# Side-chain preferences of an antibody Fv against ribosome-binding factor A

## The starting design and its pose

The starting design is an antibody Fv that sits on a largely helical face of ribosome-binding factor A from Bacillota and reaches an adjacent loop. Nothing here has been assayed; all structures and effects on binding are model predictions.

Target: MNNKRINRISEEVKKALSYIISNDLKDPRISPMTSVTHVDVTGDLRYAKVYISVLGNEREKDNTIKGLESAKGFIRNEIGDKVDLRYIPEPIFQLDESIERGIYMSKLIDKVNKKDKRGSTDE

Starting design: VH: QVQLVQSGAEVKKPGASVKVSCKAFGYTFTDPDMHWVRQAPGQGLEWVGWIKPKKGRTNYAQKFQGRVTMTRDTSISTAYMELSRLRSDDTAVYYCARLSGGNYAISIWGQGTMVTVSS VL: DIQMTQSPSSVSASVGDRVTIACRASESVGYSLNWYQQRPGKAPQLLIYAADALESGVPSRFSGSGSGTDFTLTINSLQPEDFATYYCQQSYRSPLTFGGGTKLEIK

Here is the predicted structure of the unmutated complex.
């Protein structure tokens, strides 16, 4: 399977997953502040690595992952209805904390800049 | 309210076919999968299969493959399960059941249809 | 197919007792495990989904735990209405499969 086809499949699966998570899952443990950031389908098409951004605390993130993991069978079947694939990859859900990491790094940079300003003016 | 109302009890001879209906009320029939589960007298629950009402795609337990056909009529919000070449061990209550929202947890069950297969 | 094994097959208990029912999957099902209660002559009713999530309207004396292959349903302080048969069900992969059931009887 070449990379161009795998990338196309990954994009199709991402679109389907975004819709399914927003509209078809009613488990209250899945945060409404959940989004699919990207999907990487493996070269053998057996698995889809699904990266999930959840805006919230660690418990909200854990509950969302549990909810999504509990719905794997349903989600895989729903992908099959929305994406024309002979074999539907099994989703593997992982947290994508890159947005929150960026916010944390921004705050850290601001803190360092304030410390440098205070140190500079003390001179 | 959301409910599933099934057709009445059936008595059949071995070798015959039975078709059980399940009419849905109070929700958009085409959105959730419809499952069929049976229970022989005094026994546990056994999954028969599901149908996706929108496009009619089905998935059957291998035990029933070749003998079961699940269909639907979206115009009357009704699902059907037909089981052919009936045997005495097909005697059971047959339930239609709807998912609770995407984890294959079954929250809404029909009242059940008793199918008795006897000579 | 994923086989689901429940134990015990039956249990006798008194009102106020704590009862624990085990469910084992033949291979990992992650958190994809549901629990049902069935009273005699009635359709099953969902109690617990996704291993430990309580269905709306289910009393808090019911709880679920576990992941992977080993799961537990616990009923704290049994009430008269809890005497029923309980089934686990994996929802990880087709065919969906149920445990053999656990009949909870009054002592």
């Amino acid at each position: 399977m070449n990379n161009k086809r795998i990338n196309r499949i990954s994009e199709e699966v991402k679109k389907a997953l975004s819709y399914i998570i927003s509209n078809d899952l009613k488990d209250p443990r899945i945060s409404p502040m959940t989004s699919v950031t990207h999907v990487d389908v493996t070269g053998d098409l057996r698995y889809a690595k699904v990266y999930i951004s959840v805006l919230g605390n660690e418990r909200e993130k854990d509950n969302t992952i549990k909810g999504l993991e509990s719905a794997k069978g349903f989600i895989r079947n729903e992908i099959g209805d929305k994406v024309d694939l002979r074999y539907i990859p099994e989703p593997i859900f992982q947290l994508d904390e890159s947005i929150e990491r960026g916010i944390y790094m921004s705050k850290l940079i601001d803190k360092v800049n304030k410390k440098d300003k205070r140190g500079s003016t003390d001179e | 309210q959301v409910q599933l109302v099934q057709s009445g009890a059936e008595v059949k001879k071995p070798g015959a076919s039975v078709k059980v209906s399940c009419k849905a009320f109070g929700y958009t029939f085409t959105d959730p999968d419809m499952h069929w589960v049976r229970q022989a007298p005094g026994q546990g629950l056994e999954w028969v299969g599901w149908i996706k009402p929108k496009k009619g795609r089905t998935n059957y337990a291998q035990k029933f493959q070749g003998r079961v056909t699940m269909t639907r009529d979206t115009s009357i919000s009704t699902a059907y399960m037909e089981l052919s070449r009936l045997r005495s061990d097909d005697t059971a209550v047959y339930y239609c059941a709807r998912l609770s929202g995407g984890n294959y947890a079954i929250s809404i069950w029909g009242q059940g249809t008793m199918v008795t297969v006897s000579s | 197919d994923i086989q689901m094994t429940q134990s015990p097959s039956s249990v006798s208990a008194s009102v106020g007792d704590r009862v624990t029912i085990a469910c084992r999957a033949s291979e990992s099902v992650g958190y994809s495990l549901n629990w049902y209660q069935q009273r005699p002559g009635k359709a099953p009713q969902l109690l617990i989904y996704a291993a430990d999530a309580l269905e709306s309207g289910v009393p808090s004396r019911f709880s679920g735990s576990g992941s992977g292959t080993d799961f537990t349903l616990t009923i704290n302080s049994l009430q008269p209405e809890d005497f029923a048969t309980y089934y686990c069900q994996q929802s990880y992969r087709s065919p969906l499969t149920f445990g053999g059931g656990t009949k909870l009887e009054i002592k």

Numbering is sequential along each chain. Binder residues carry a VH or VL label, and unlabelled residues belong to the target.

VH W50 rests against N77, while VH K52 and VH R57 form salt bridges to the acidic patch of E78 and D81. Centrally, VH L99 and VH Y104 cover F74. The VL loops meet R29, K66, S70, K72 and E90. Each variant is built from and compared with the reference, the best design up to that point.

## The central face and its VL flank

Variant 1 combines VH N to L at position 103, VH Y to N at position 104 and VL Y to N at position 92. The takeaway is that predicted binding deteriorates sharply. In the reference, VH N103 contacts A71, VH Y104 covers G73 and F74 and hydrogen-bonds to N77, and VL Y92 engages K72 and E90. The variant cannot be placed reliably. Loss of aromatic surface is a plausible cause, but no mutation is isolated.

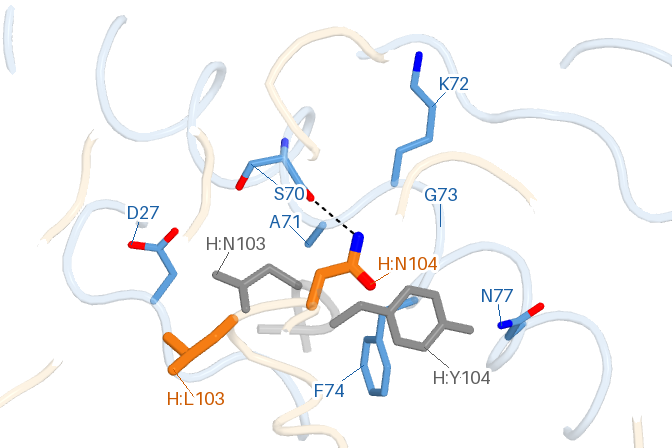
VH Y to N at position 104 and N to L at position 103 near A71, G73, F74 and N77, with old side chains gray, new ones orange and target residues blue. Here and below, any dashes link polar atoms that lie close in one sampled model; a bond that most other predictions lack is treated as absent in the text.

Variant 2 carries VH D to Y at position 33, VL G to F at position 30 and VL A to M at position 53. Once these are introduced, the modelled interaction strengthens. VH D33 holds a negative charge beside E78, whereas the tyrosine lies against F74, N77 and E78 and hydrogen-bonds to the latter two. VL F30 adds contact with E69, and VL M53 keeps the contact with R29. Relieved repulsion and added packing may both contribute. This variant becomes the reference.

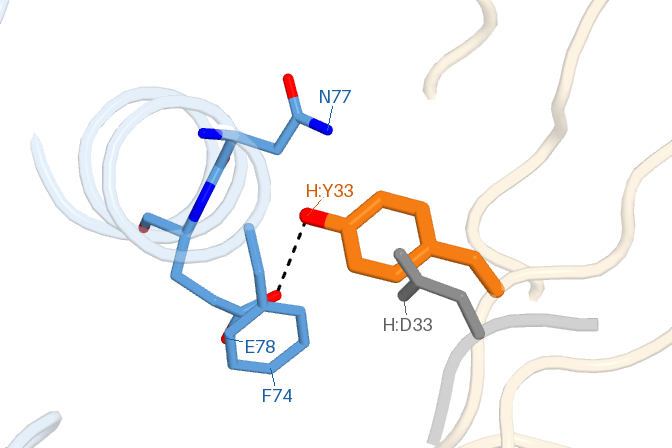
VH D to Y at position 33, with F74, N77 and E78.

Variant 3 introduces VH W to S at position 50, VH K to E at position 55 and VL Y to R at position 31. The call is that predicted binding is far down. The original side chains contact N77, the D81 backbone, and K66 and S70, respectively; no dependable pose emerges for their replacements. The set removes aromatic rings and may bring like charges toward D81 and K66.

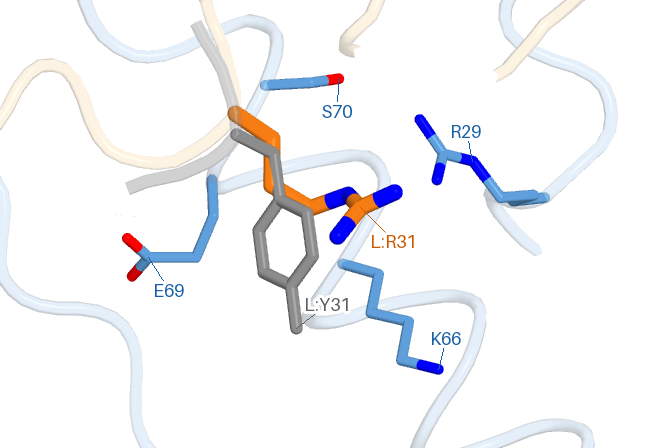
VL Y to R at position 31, with R29, K66, E69 and S70.

## The acidic patches and the K66 side

Variant 4 changes VH alone: K to R at position 52, K to N at position 55 and R to K at position 57. Taken together, computed binding deteriorates. VH R52 preserves the salt bridges to E78 and D81, and VH N55 still hydrogen-bonds to D81. However, VH K57 trades the arginine's packing on G80 and D81 and its bond to the N77 backbone for a bond to the G80 backbone. VH Y33 also loses packing against E78. The lost packing may explain the decline.

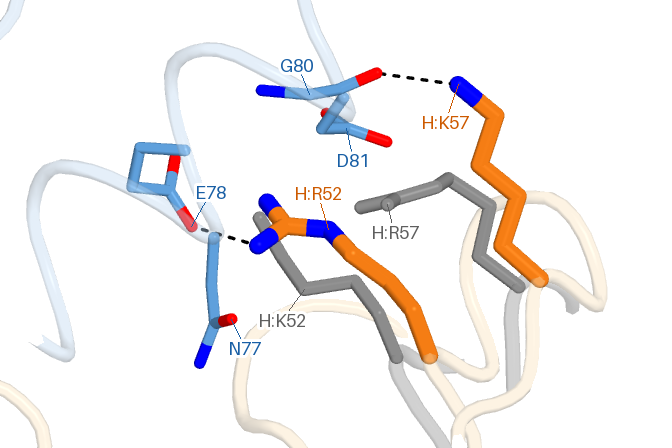
VH K to R at position 52 and R to K at position 57, with N77, E78, G80 and D81.

Variant 5 is VL Y to N at position 92. With this mutation in place, the predicted interaction strengthens. The tyrosine leans on K72 and hydrogen-bonds to E90, while the asparagine only grazes K72, G73 and E90, so the contacts do not explain the gain. The mutation is carried forward. Its result suggests that the VH mutations drive the loss in variant 1, although the backgrounds differ.

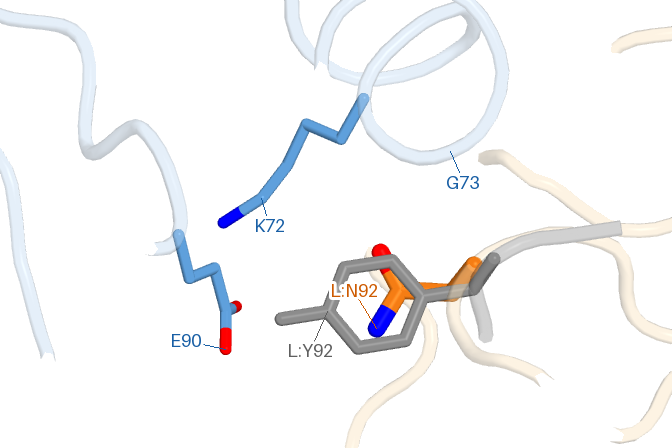
VL Y to N at position 92, with K72, G73 and E90.

Variant 6 combines VH Y to V at position 33, VL S to I at position 32 and VL D to R at position 52. Predicted binding is steeply down, and the pose is uncertain. Valine and isoleucine cannot supply the side-chain hydrogen bonds that VH Y33 makes around E78 and VL S32 makes to the E69 and S70 backbone. Arginine reverses the charge paired with K66. Any of these could contribute.

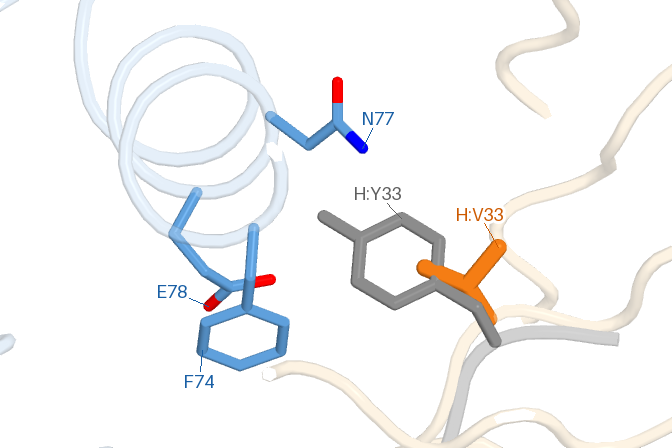
VH Y to V at position 33, laid onto the reference pose, with F74, N77 and E78.

## The K26 loop and the F74 surface

Variant 7 is VH G to Q at position 101. The takeaway is that expected binding holds about steady. Both residues merely brush D24 and K26, so the added side chain appears to find no partner. The reference keeps glycine.

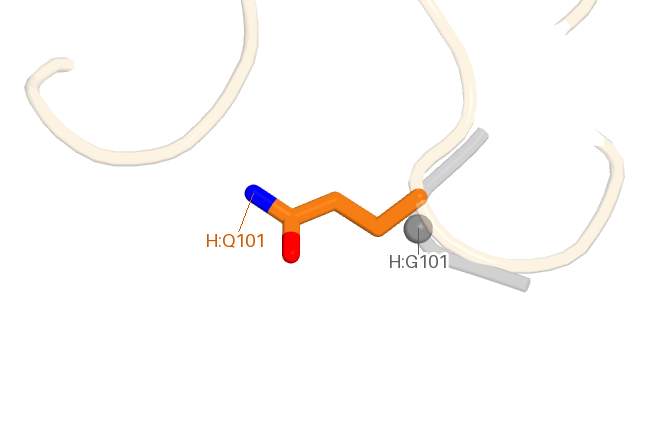
VH G to Q at position 101, with no target residue near enough to draw.

Variant 8 is VH L to N at position 99. Once it is made, the modelled interaction weakens. Leucine sits against F74, which asparagine scarcely reaches. Nearby contacts rearrange: VH Y104 gains G73 and N77 but loses L25, and VH Y33 loses packing on N77. The phenyl ring of F74 probably prefers a nonpolar neighbour to an amide.

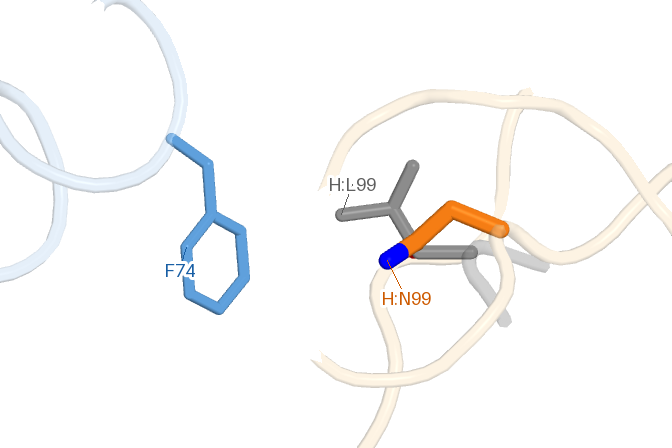
VH L to N at position 99, with F74.

Variant 9 is the reversion VH Y to D at position 33. Here the call is that predicted binding is down. The tyrosine's packing and hydrogen bonds disappear, and a carboxylate again faces E78. This isolates a benefit of VH Y33, probably through both its ring and its neutrality.

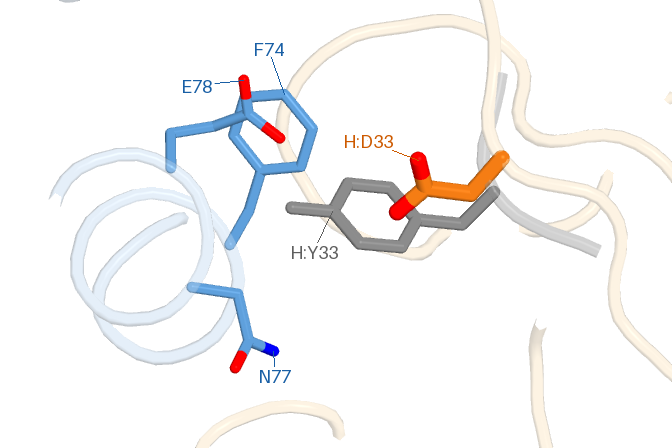
VH Y to D at position 33, with F74, N77 and E78.

## The charged rim and neighbouring positions

Variant 10 is VL D to F at position 52. The upshot is that computed binding deteriorates. A salt bridge to K66 gives way to packing against R29 and K66, apparently a poor exchange on this basic surface.

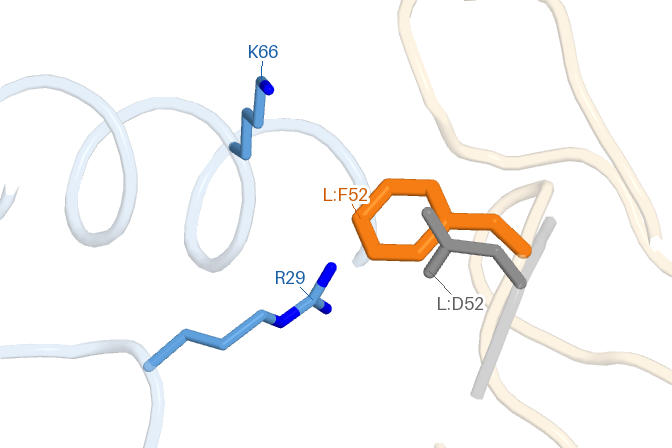
VL D to F at position 52, with R29 and K66.

Variant 11 joins VH R to K at position 57, VL D to W at position 52 and VL R to Y at position 93. Once they are introduced, the predicted interaction weakens greatly. The reference residues form salt bridges to D81, K66 and E90, respectively. Disrupted charge pairing may matter, but without a trustworthy pose the cause is unresolved.

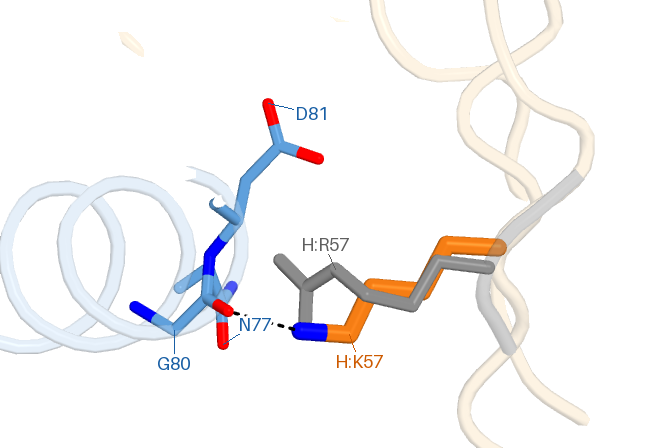
VH R to K at position 57, with N77, G80 and D81.

Variant 12 carries VH K to N at position 55, VH N to Y at position 103 and VL R to N at position 93. The call is that modelled binding is up. VH N55 hydrogen-bonds to D81, whose backbone the lysine engages, and VH Y103 skims P28 where asparagine has no steady contact. VL R93 pairs with E90 but lies near the like-charged R76; its replacement hardly touches either, and VL N92 now settles against K72. Reduced repulsion may outweigh the lost salt bridge, though no mutation is isolated. All three enter the reference.

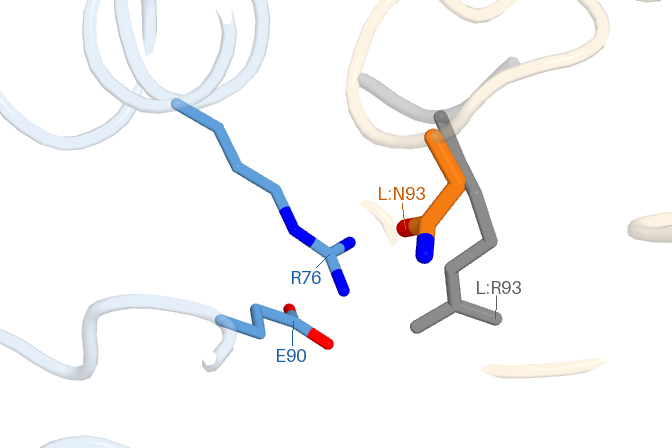
VL R to N at position 93, with R76 and E90.

Variant 13 is VL S to G at position 91. The takeaway is that predicted binding deteriorates. Both residues make only marginal contact with G73, which leaves the result unexplained; greater loop flexibility is one possibility.

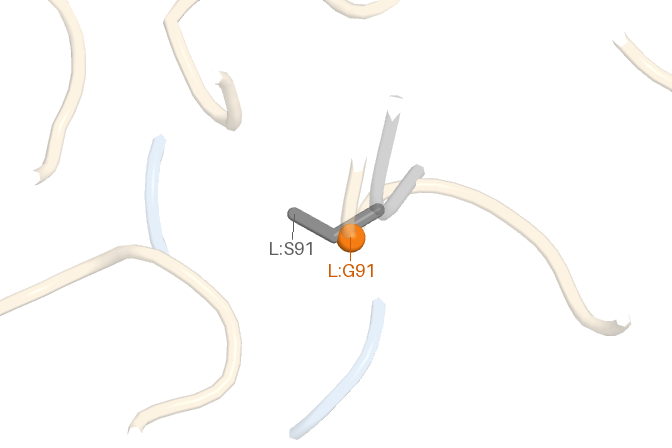
VL S to G at position 91, with no target residue near enough to draw.

Variant 14 combines VH W to L at position 50, VH G to K at position 101 and VL M to Q at position 53. With these in place, the computed interaction weakens. Leucine largely gives up the tryptophan's contact with N77, whereas VH K101 stays peripheral to K26 and VL Q53 still meets R29. The missing indole is a plausible but unproven cause.

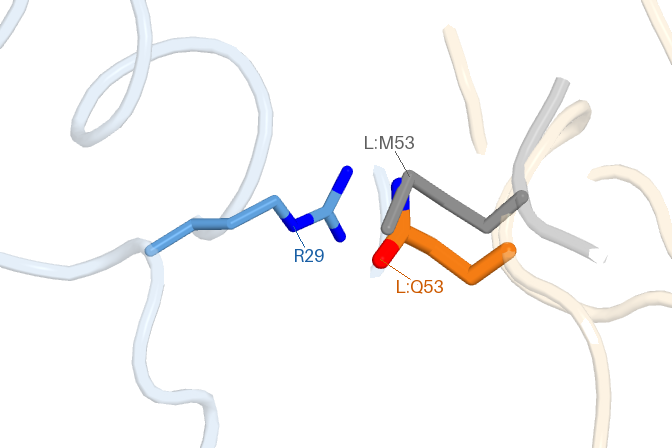
VL M to Q at position 53, with R29.

## The whole interface

Variant 12 is the best design overall, with a confidently modelled interface and far better predicted binding than the start. It accumulates VH Y33, VH N55, VH Y103, VL F30, VL M53, VL N92 and VL N93.

Final design: VH: QVQLVQSGAEVKKPGASVKVSCKAFGYTFTDPYMHWVRQAPGQGLEWVGWIKPKNGRTNYAQKFQGRVTMTRDTSISTAYMELSRLRSDDTAVYYCARLSGGYYAISIWGQGTMVTVSS VL: DIQMTQSPSSVSASVGDRVTIACRASESVFYSLNWYQQRPGKAPQLLIYAADMLESGVPSRFSGSGSGTDFTLTINSLQPEDFATYYCQQSNNSPLTFGGGTKLEIK

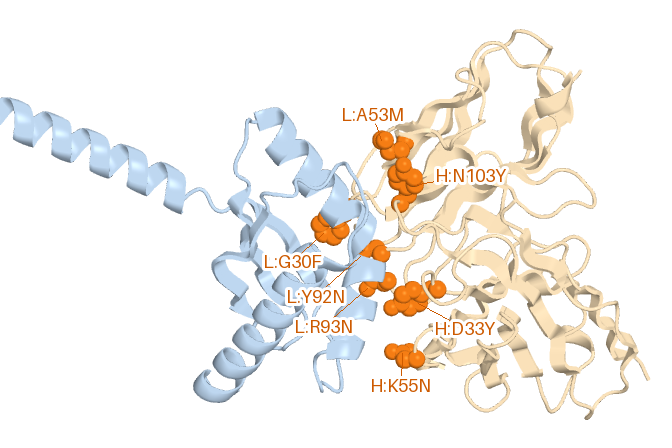
The final complex, with the target pale blue, the binder pale orange and side chains that differ from the start as orange spheres.

The predictions favor an aromatic and nonpolar centre over F74 and N77, bordered by polar partners. Single mutations support tyrosine at VH 33, leucine at VH 99, aspartate at VL 52, serine at VL 91 and asparagine at VL 92, although only the first and last are prominent contacts in the final model. Contacts and combined mutations, which are weaker evidence, support aromatic VH W50, VH Y104, VL F30 and VL Y31, a hydrogen-bonding VL S32, and basic VH K52 and VH R57 at the acidic patch. The predictions disfavor an acid beside E78, a polar replacement for the leucine on F74, and an aromatic ring in place of the acid near K66.